Student: The target is a PaaI family thioesterase from Burkholderia: MGDQTVARFTPEAQYSGGVPDHVYGGMIASLLDCHGAASAAAFAYQSEGREIGEGPQPIRFVTASLKVDFKQPTPLGVELIVTGRLRSLEGRKAWIDLALTANGVTCAVGEMLAIRLPERSGV

The starting minibinder is: SFLFQLKLKAKLSQAKNKEDAARYVRELLEEEGSQHTLTFVLYMIAMVLYDLEEAGKYSEKERREMYEAAKKVAKEFYANQ

Here is the predicted structure of the unmutated complex.
């Protein structure tokens, strides 16, 4: 995992509402949100020396904010690479920088603030 | 995303063993796995199984076995995409 998280996928016959042969912007935002929240948890697990799904209690994050900048149309039928980089993990706050690329071209970037939830409901 | 987590919870709550858990995860990934990432899917599977254990549906051992079986399926799915 190192300093980046990476996911790869090829969107199948899913279409935008407005641009033929391109991925819907809402789907791009959903991919960035999902990868970002998972990245925050993964980085927290790494900082504690744990694997996802390891241990008696999970590390949980929720998205507090997500900013998405669309740079280029995202093609259908092309492998997309989503990366997450930890900007900072301080207290309960994880700032995650996100990018989605296709064929070496950055199609979207994201910035997430994820907030770690307490373990147990004992606050 | 939220729909996928709800589908996972519905299916995994019905799993009787790790083989059921693996089969249900494979089915969901075949249906909509292209819309998700491996890291997201692993995180969702883990969280749903922790929730079901906390609710008393599974022992800690059962949760761990189900997670390992489901994780193997998810890794295989994304390696073959």
């Amino acid at each position: 995992m190192g300093d980046q998280t990476v996911a790869r996928f090829t969107p199948e016959a899913q279409y935008s509402g407005g641009v033929p042969d391109h991925v819907y912007g809402g789907m791009i935002a959903s991919l960035l949100d999902c990868h970002g929240a998972a990245s925050a948890a993964a980085f927290a697990y790494q900082s504690e020396g744990r694997e996802i799904g390891e241990g008696p209690q999970p590390i949980r994050f929720v998205t507090a904010s997500l900013k998405v900048d669309f740079k280029q149309p995202t093609p259908l039928g092309v492998e997309l690479i989503v990366t997450g980089r930890l900007r900072s993990l301080e207290g309960r706050k994880a700032w995650i920088d996100l990018a989605l690329t296709a064929n070496g071209v950055t199609c979207a970037v994201g910035e997430m603030l994820a907030i770690r939830l307490p373990e147990r409901s004992g606050v | 995303s939220f729909l996928f987590q709800l589908k996972l919870k519905a299916k995994l709550s019905q799993a009787k063993n790790k083989e059921d858990a693996a089969r249900y995860v494979r089915e969901l990934l075949e249906e909509e796995g292209s819309q998700h990432t491996l890291t997201f899917v692993l995180y969702m599977i883990a969280m749903v199984l922790y929730d079901l254990e906390e609710a008393g549906k599974y022992s800690e051992k059962e949760r761990r076995e189900m997670y390992e079986a489901a994780k193997k399926v998810a890794k295989e799915f994304y390696a073959n995409q």

Where does it sit?

Tutor: Across the target's helical stretch from Ser30 to Tyr45, the loop from Ile52 to Arg60, and the strand around Ala7. All structures and binding outcomes here are computed, not measured. Each step is compared with the reference, the best design so far.

Student: The first step changes binder phenylalanine 2 to tyrosine and alanine 46 to tryptophan. Phe2 has no stable contact, and Ala46 grazes target Ile52 and Gly53. Would you keep this variant or drop it?

Tutor: Keep it as the reference; predicted binding improves greatly. The binder repositions, with Trp46 against target Ile52, Gly53 and Pro58, while Tyr2 touches Cys34 and hydrogen-bonds to Asp33. Both plausibly fill unused space, but their contributions aren't separated.

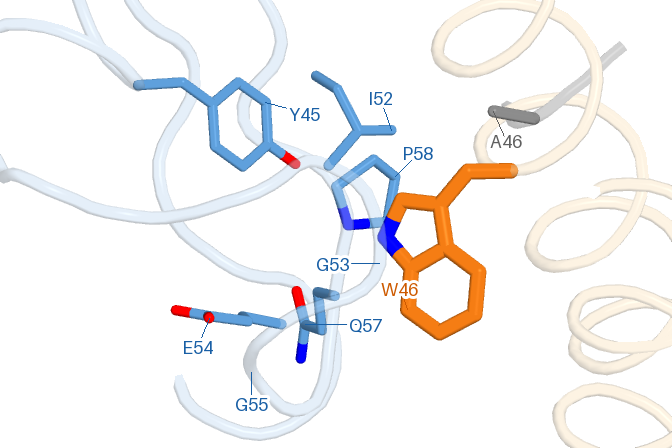
Alanine 46 to tryptophan near target Ile52, Gly53 and Pro58, with the old side chain gray, the new orange and the target blue. The close-ups each come from a single predicted structure, whose polar contacts are dashed; the text counts only contacts that most of the models share.

Student: Binder Tyr43 touches target Ala41 and Tyr45 and hydrogen-bonds to Ile59's backbone. Does tyrosine 43 to methionine raise, lower or preserve binding?

Tutor: It raises predicted binding and becomes the reference. Met43 gives up the hydrogen bond but nestles among target Ala38, Ala41, Ala42, Tyr45 and Ile52. A flexible, nonpolar chain probably fits this hydrophobic patch better.

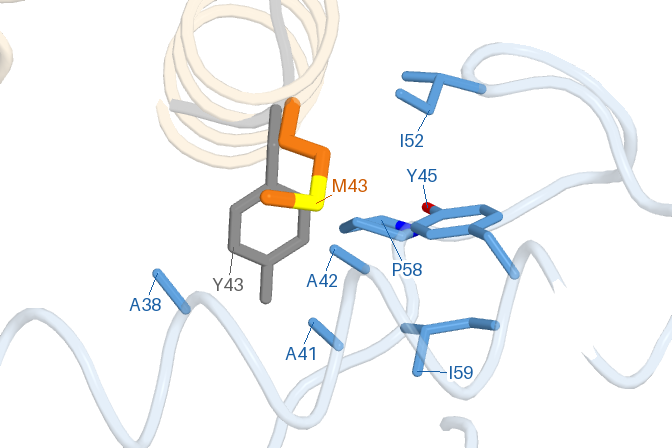
Tyrosine 43 to methionine among target Ala38, Ala41, Ala42, Tyr45 and Ile52.

Student: Binder Met47 rests against target Arg60. Methionine 47 to tyrosine: keep or toss?

Tutor: Toss; modelled binding worsens sharply. Tyr47 adds contact with target Pro58 and a hydrogen bond to Ile59's backbone, but binder Met43 loses target Tyr45. The ring may disturb neighboring packing.

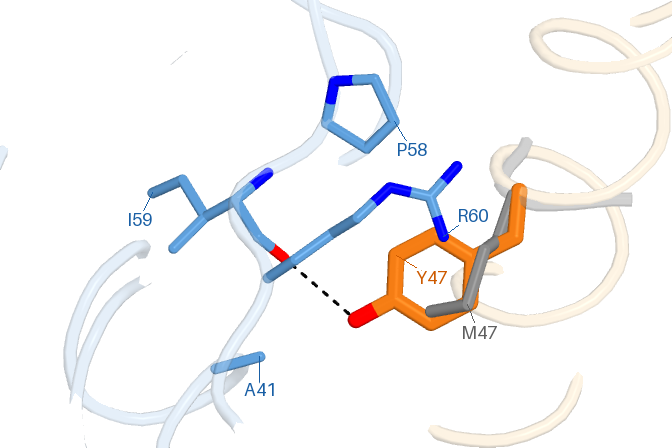
Methionine 47 to tyrosine beside target Pro58, Ile59 and Arg60.

Student: Next, binder tyrosine 2 to valine and phenylalanine 40 to leucine. Tyr2 touches target Cys34; Phe40 touches Thr5, His35 and Ala38. Keep or drop?

Tutor: Drop it; predicted binding suffers. Val2 still meets target Cys34, but Leu40 retains only Ala38. Lost aromatic surface at either position could explain it.

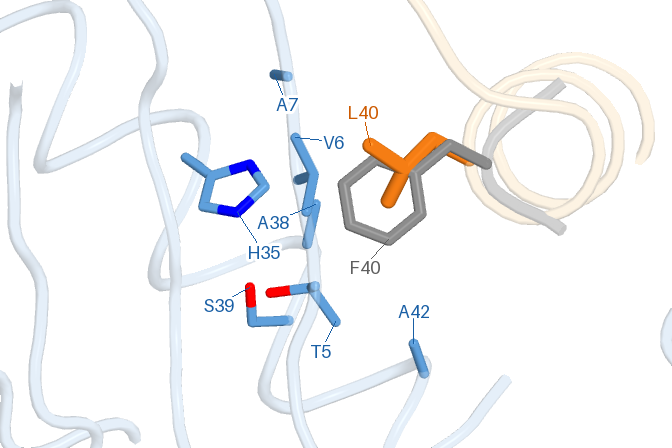
Phenylalanine 40 to leucine near target Thr5, His35 and Ala38.

Student: Binder Trp46 covers target Ile52, Gly53 and Pro58, and Tyr50 covers Gln57 and Pro58. What do tryptophan 46 to glutamine and tyrosine 50 to alanine do to binding?

Tutor: They lower it greatly in the prediction. The binder moves, and both residues touch target Pro58, with Gln46 also hydrogen-bonding to Tyr45. Removing both rings likely leaves the loop poorly covered.

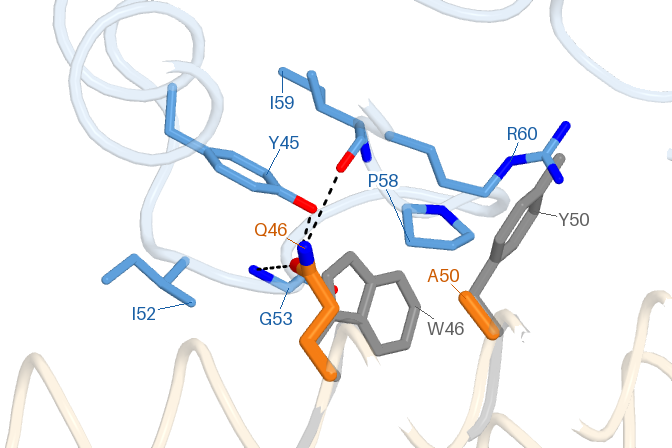
Tryptophan 46 to glutamine and tyrosine 50 to alanine near target Tyr45 and Pro58, with the old binder overlaid on the new pose.

Student: At that same loop contact, binder tryptophan 46 to glutamate alone: keep or toss?

Tutor: Toss; computed binding worsens. The binder resettles, and Glu46 hydrogen-bonds to target Tyr45 and Gly53's backbone, touching Pro58 but losing Ile52. Polar bonds apparently can't replace the broad ring.

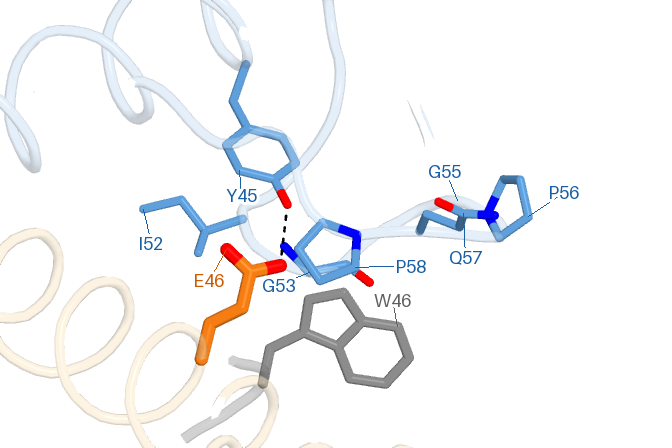
Tryptophan 46 to glutamate near target Tyr45, Gly53 and Pro58.

Student: Binder Gln35 pairs backbones with target Arg8, and Met43 fills the hydrophobic patch. Would you keep glutamine 35 to serine with methionine 43 to tryptophan?

Tutor: Drop it; predicted binding suffers badly. Ser35 touches target Phe9 instead. Trp43 reaches target Ala37 and Ile59's backbone but loses Ala42, Tyr45 and Ile52 as the binder moves. The ring may be too bulky, though either edit could contribute.

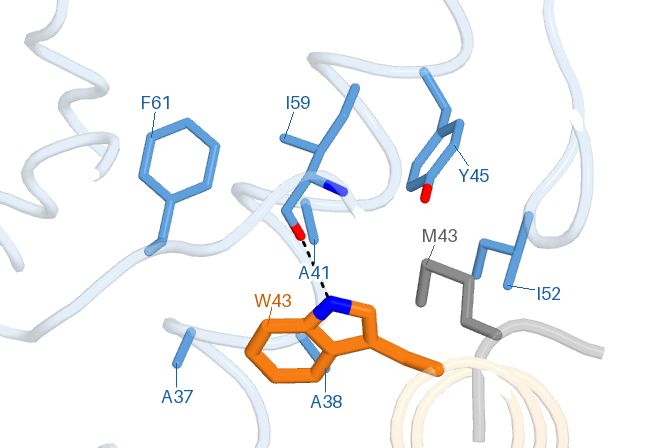
Methionine 43 to tryptophan near target Ala37, Ala38, Ala41 and Ile59.

Student: Now binder tyrosine 2 to valine, at target Cys34, with methionine 43 to arginine, in that patch. Is binding raised, lowered or preserved?

Tutor: Lowered steeply, as modelled. The binder shifts, Val2 has no lasting contact, and Arg43 only skims the patch. A charge probably suits those nonpolar surroundings poorly, but its effect isn't isolated.

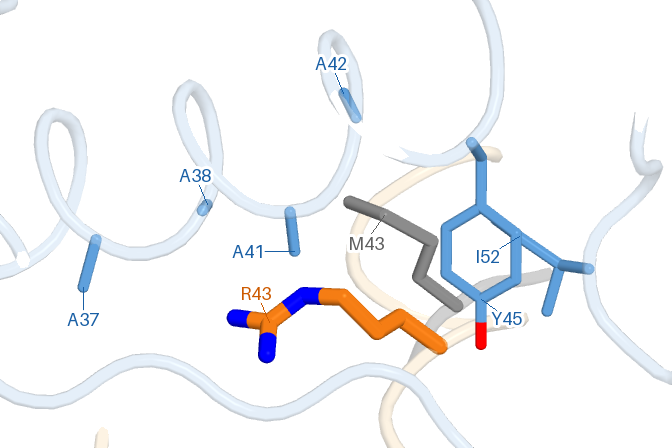
Methionine 43 to arginine near target Ala38, Ala41 and Ile52.

Student: In the same patch, binder methionine 43 to glutamine alone: keep or toss?

Tutor: Toss; predicted binding worsens. Gln43 hydrogen-bonds to target Ala38's backbone but lies snugly only against Ile52. The reduced packing is a likely cause.

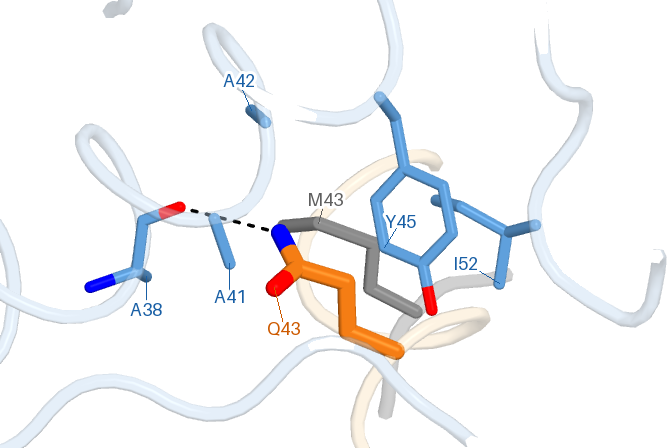
Methionine 43 to glutamine near target Ala38 and Ile52.

Student: Binder Phe40 touches target Thr5, His35 and Ala38, and Leu42 touches Ile52. Keep or drop phenylalanine 40 to histidine with leucine 42 to isoleucine?

Tutor: Drop it; expected binding suffers. Ile42 still meets target Ile52, while His40 keeps only Ala38, as leucine did. That hints that phenylalanine's reach matters, though neither step changes it alone.

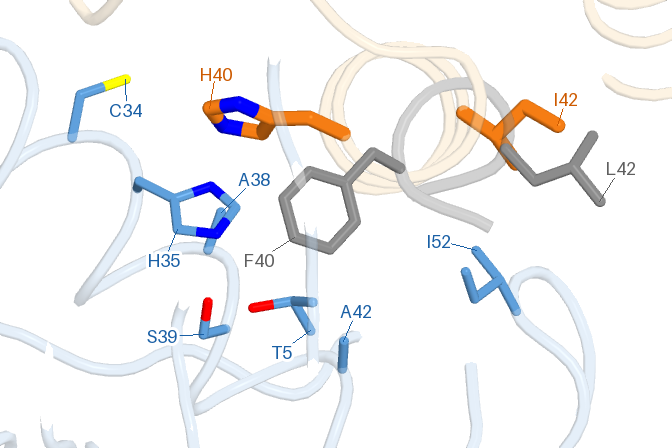
Phenylalanine 40 to histidine and leucine 42 to isoleucine near target Ala38 and Ile52.

Student: What does binder tryptophan 46 to isoleucine do to binding, given the ring's contact with target Ile52, Gly53 and Pro58?

Tutor: It lowers predicted binding greatly. Ile46 keeps target Gly53 and Pro58 but loses Ile52, and binder Phe40 and Met43 both leave target Ala38. Being hydrophobic seems insufficient without tryptophan's size and shape.

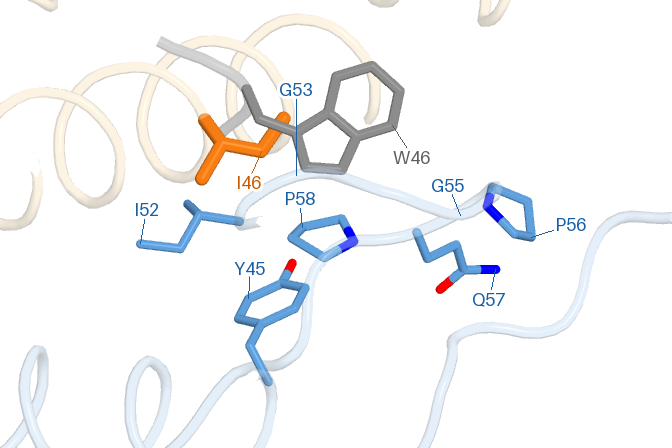
Tryptophan 46 to isoleucine near target Ile52, Gly53 and Pro58.

Student: Binder Leu3 has no consistent contact. Tyr67 touches target Ile52 and Gly53 and hydrogen-bonds to Ile52's backbone. Leucine 3 to glutamate with tyrosine 67 to phenylalanine: keep or toss?

Tutor: Keep; predicted binding improves, making this the reference. Glu3 hydrogen-bonds to target Tyr15, and binder Tyr2 now also leans on target Asp33. Phe67 keeps the packing without the hydroxyl. Better anchoring of the first helix may help, but either edit could be responsible.

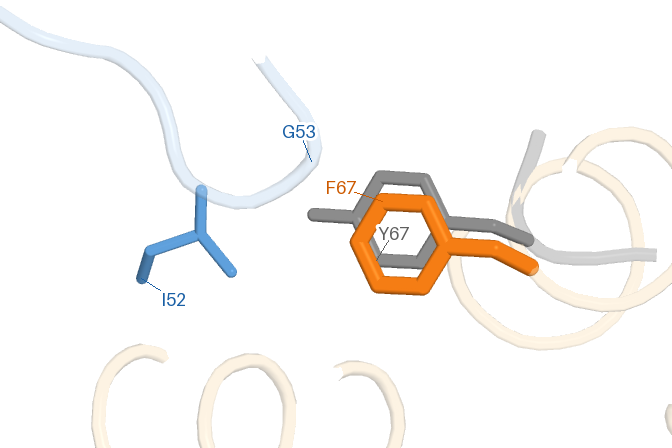
Tyrosine 67 to phenylalanine beside target Ile52 and Gly53.

Student: Binder His36 brushes target Ala7, and Met43 occupies its patch. Would you keep histidine 36 to serine with methionine 43 to histidine?

Tutor: Drop it; computed binding suffers. Ser36 makes no stable contact, and His43 retains only target Ala38 and Ala41. Incomplete filling of the patch is plausible, though the edits aren't separated.

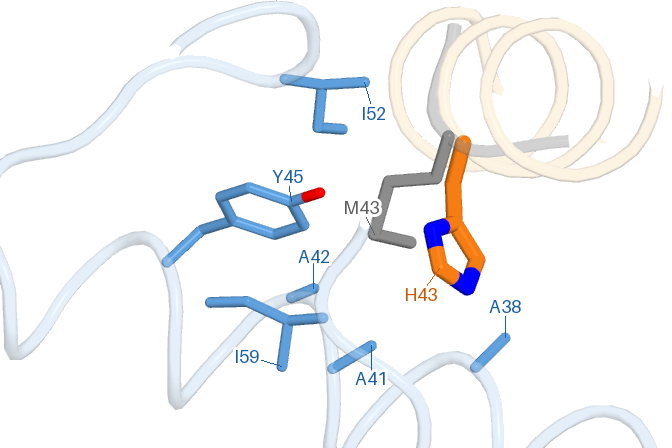
Methionine 43 to histidine near target Ala38 and Ala41.

Student: Binder Leu42 touches target Ile52, and Arg64 hydrogen-bonds to the Gly53 and Gly55 backbones. How do leucine 42 to phenylalanine and arginine 64 to asparagine affect binding?

Tutor: They roughly preserve predicted binding, so the reference stays. Phe42 still meets target Ile52, Asn64 disengages, and binder Arg63 loses its bond to target Pro56. Those backbone bonds may be dispensable, unless Phe42 compensates.

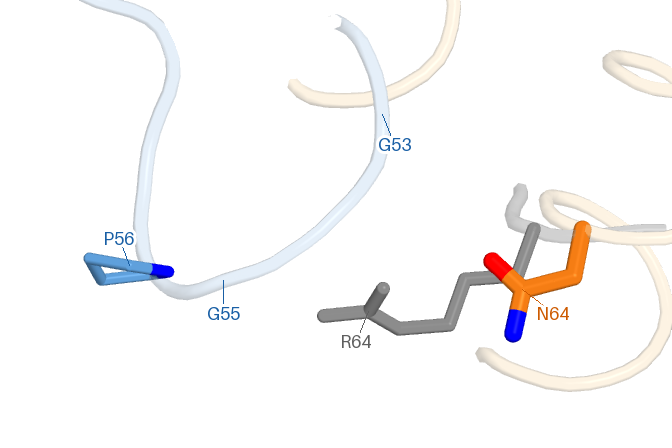
Arginine 64 to asparagine near target Gly53, Gly55 and Pro56.

Student: Binder Asp51 and Glu54 form salt bridges with target Arg60 and Arg120, respectively. Aspartate 51 to glutamate with glutamate 54 to aspartate: keep or toss?

Tutor: Either; modelled binding hardly changes, and the reference stands. Asp54 holds target Arg120, while Glu51 loses Arg60, suggesting that bridge isn't essential.

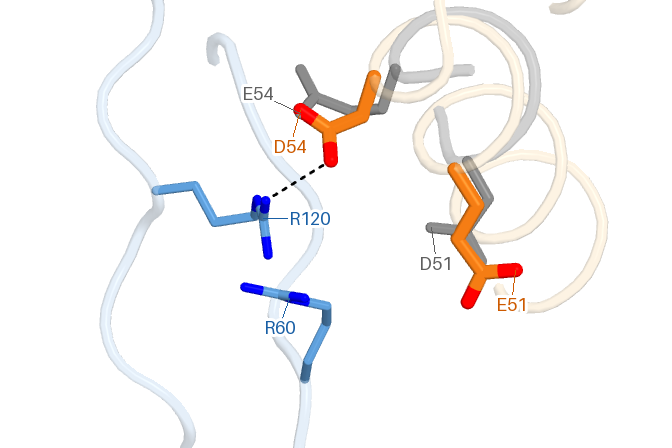
Aspartate 51 to glutamate and glutamate 54 to aspartate near target Arg60 and Arg120.

Student: Binder Ser1 grazes target Leu31 and Cys34, and Glu54 pairs with Arg120. Keep or drop serine 1 to tyrosine with glutamate 54 to aspartate?

Tutor: Drop it; predicted binding suffers heavily. Tyr1 meets target Cys34 and hydrogen-bonds to His35, but binder Tyr2 loses target Asp33. Asp54 keeps its bridge and was tolerated in the previous pairing, so I suspect Tyr1 displaces its neighbor.

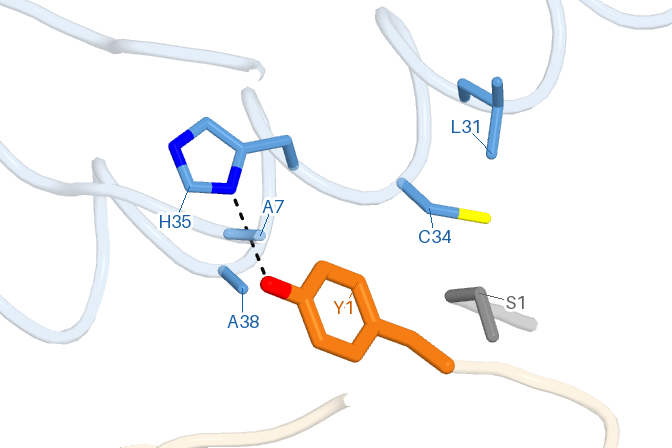
Serine 1 to tyrosine near target Leu31, Cys34 and His35.

Student: Binder Trp46 still spans target Ile52, Gly53 and Pro58. Does tryptophan 46 to arginine raise, lower or preserve binding?

Tutor: It lowers predicted binding. Arg46 touches target Ile52, Gln57 and Pro58 and hydrogen-bonds to the loop's backbone, but sits near target Arg50. Charge repulsion and the missing ring may outweigh those bonds.

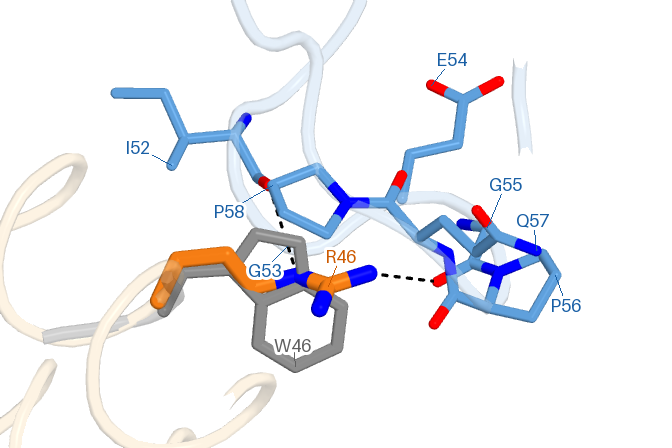
Tryptophan 46 to arginine along the target loop from Ile52 to Pro58.

Student: Binder Tyr2 hydrogen-bonds to target Asp33 and touches Cys34, while Phe67 lies against Ile52 and Gly53. Tyrosine 2 to phenylalanine with phenylalanine 67 to tyrosine: keep or toss?

Tutor: Toss; expected binding worsens. Tyr67 regains its bond to target Ile52's backbone, but Phe2 only brushes Cys34, and binder Glu3 loses target Tyr15. Tyr2's hydroxyl may steady the first helix, although both edits could matter.

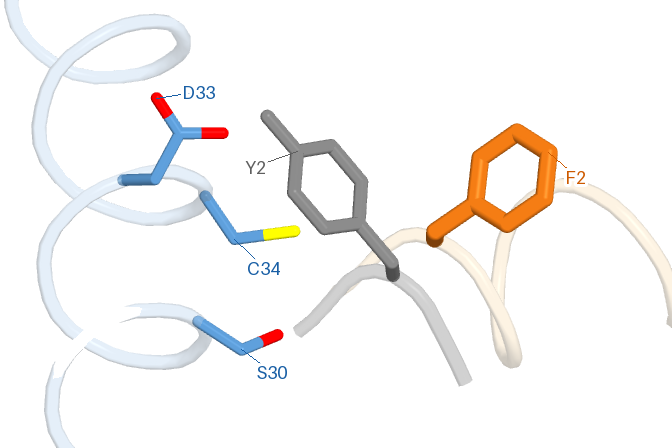
Tyrosine 2 to phenylalanine near target Asp33 and Cys34.

Student: Binder Met43 still touches target Ala38, Ala41, Ala42, Tyr45 and Ile52. On this reference, would you keep or drop methionine 43 to glutamine?

Tutor: Either way; predicted binding barely shifts, so methionine stays. This time Gln43 fits against target Ala41, Ala42, Tyr45 and Ile52 and hydrogen-bonds to the Ala38 and Ala42 backbones. Fuller packing may explain why it fares better than before, though the contacts don't show why it settles differently.

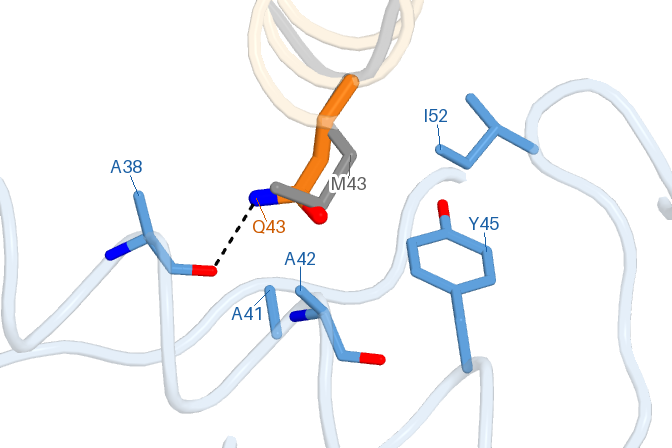
Methionine 43 to glutamine among target Ala38, Ala41, Ala42, Tyr45 and Ile52.

Student: Which design is best overall?

Tutor: The one from step twelve, carrying Tyr2, Glu3, Met43, Trp46 and Phe67. Its interface is confidently modelled, and its predicted binding far exceeds the starting design's: SYEFQLKLKAKLSQAKNKEDAARYVRELLEEEGSQHTLTFVLMMIWMVLYDLEEAGKYSEKERREMFEAAKKVAKEFYANQ

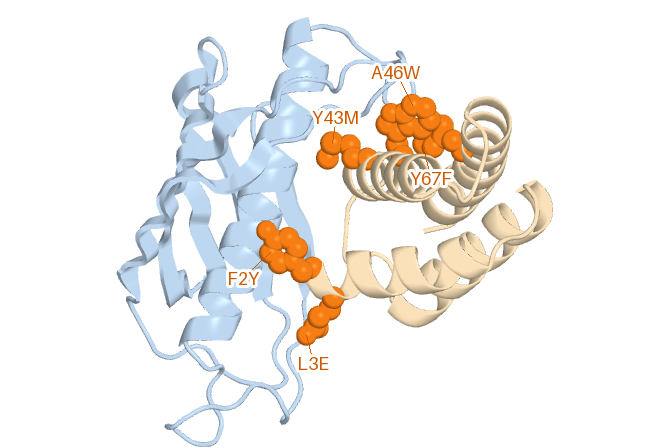
The final complex, with the target pale blue, the binder pale orange and side chains that differ from the start as orange spheres.

Student: So what does this target want from a binder?

Tutor: The predictions favor a broad aromatic ring at binder position 46, over target Ile52, Gly53 and Pro58; every replacement for tryptophan fares worse. At binder position 43 they favor a slender, uncharged chain filling the patch from target Ala38 to Tyr45. Methionine is the consistent choice, while glutamine matches it in only one background.

With less certainty, because the edits come paired, they favor binder Tyr2 at target Asp33, Glu3 at Tyr15, Phe40 at His35 and Ala38, Tyr50 at Pro58, and Phe67 at Ile52. Binder positions 42, 51, 54 and 64 seem more forgiving.

They disfavor tyrosine at binder position 47 and probably at position 1, rings or arginine at 43, and smaller or charged residues at 46. New hydrogen bonds seldom appear to repay lost packing on this surface.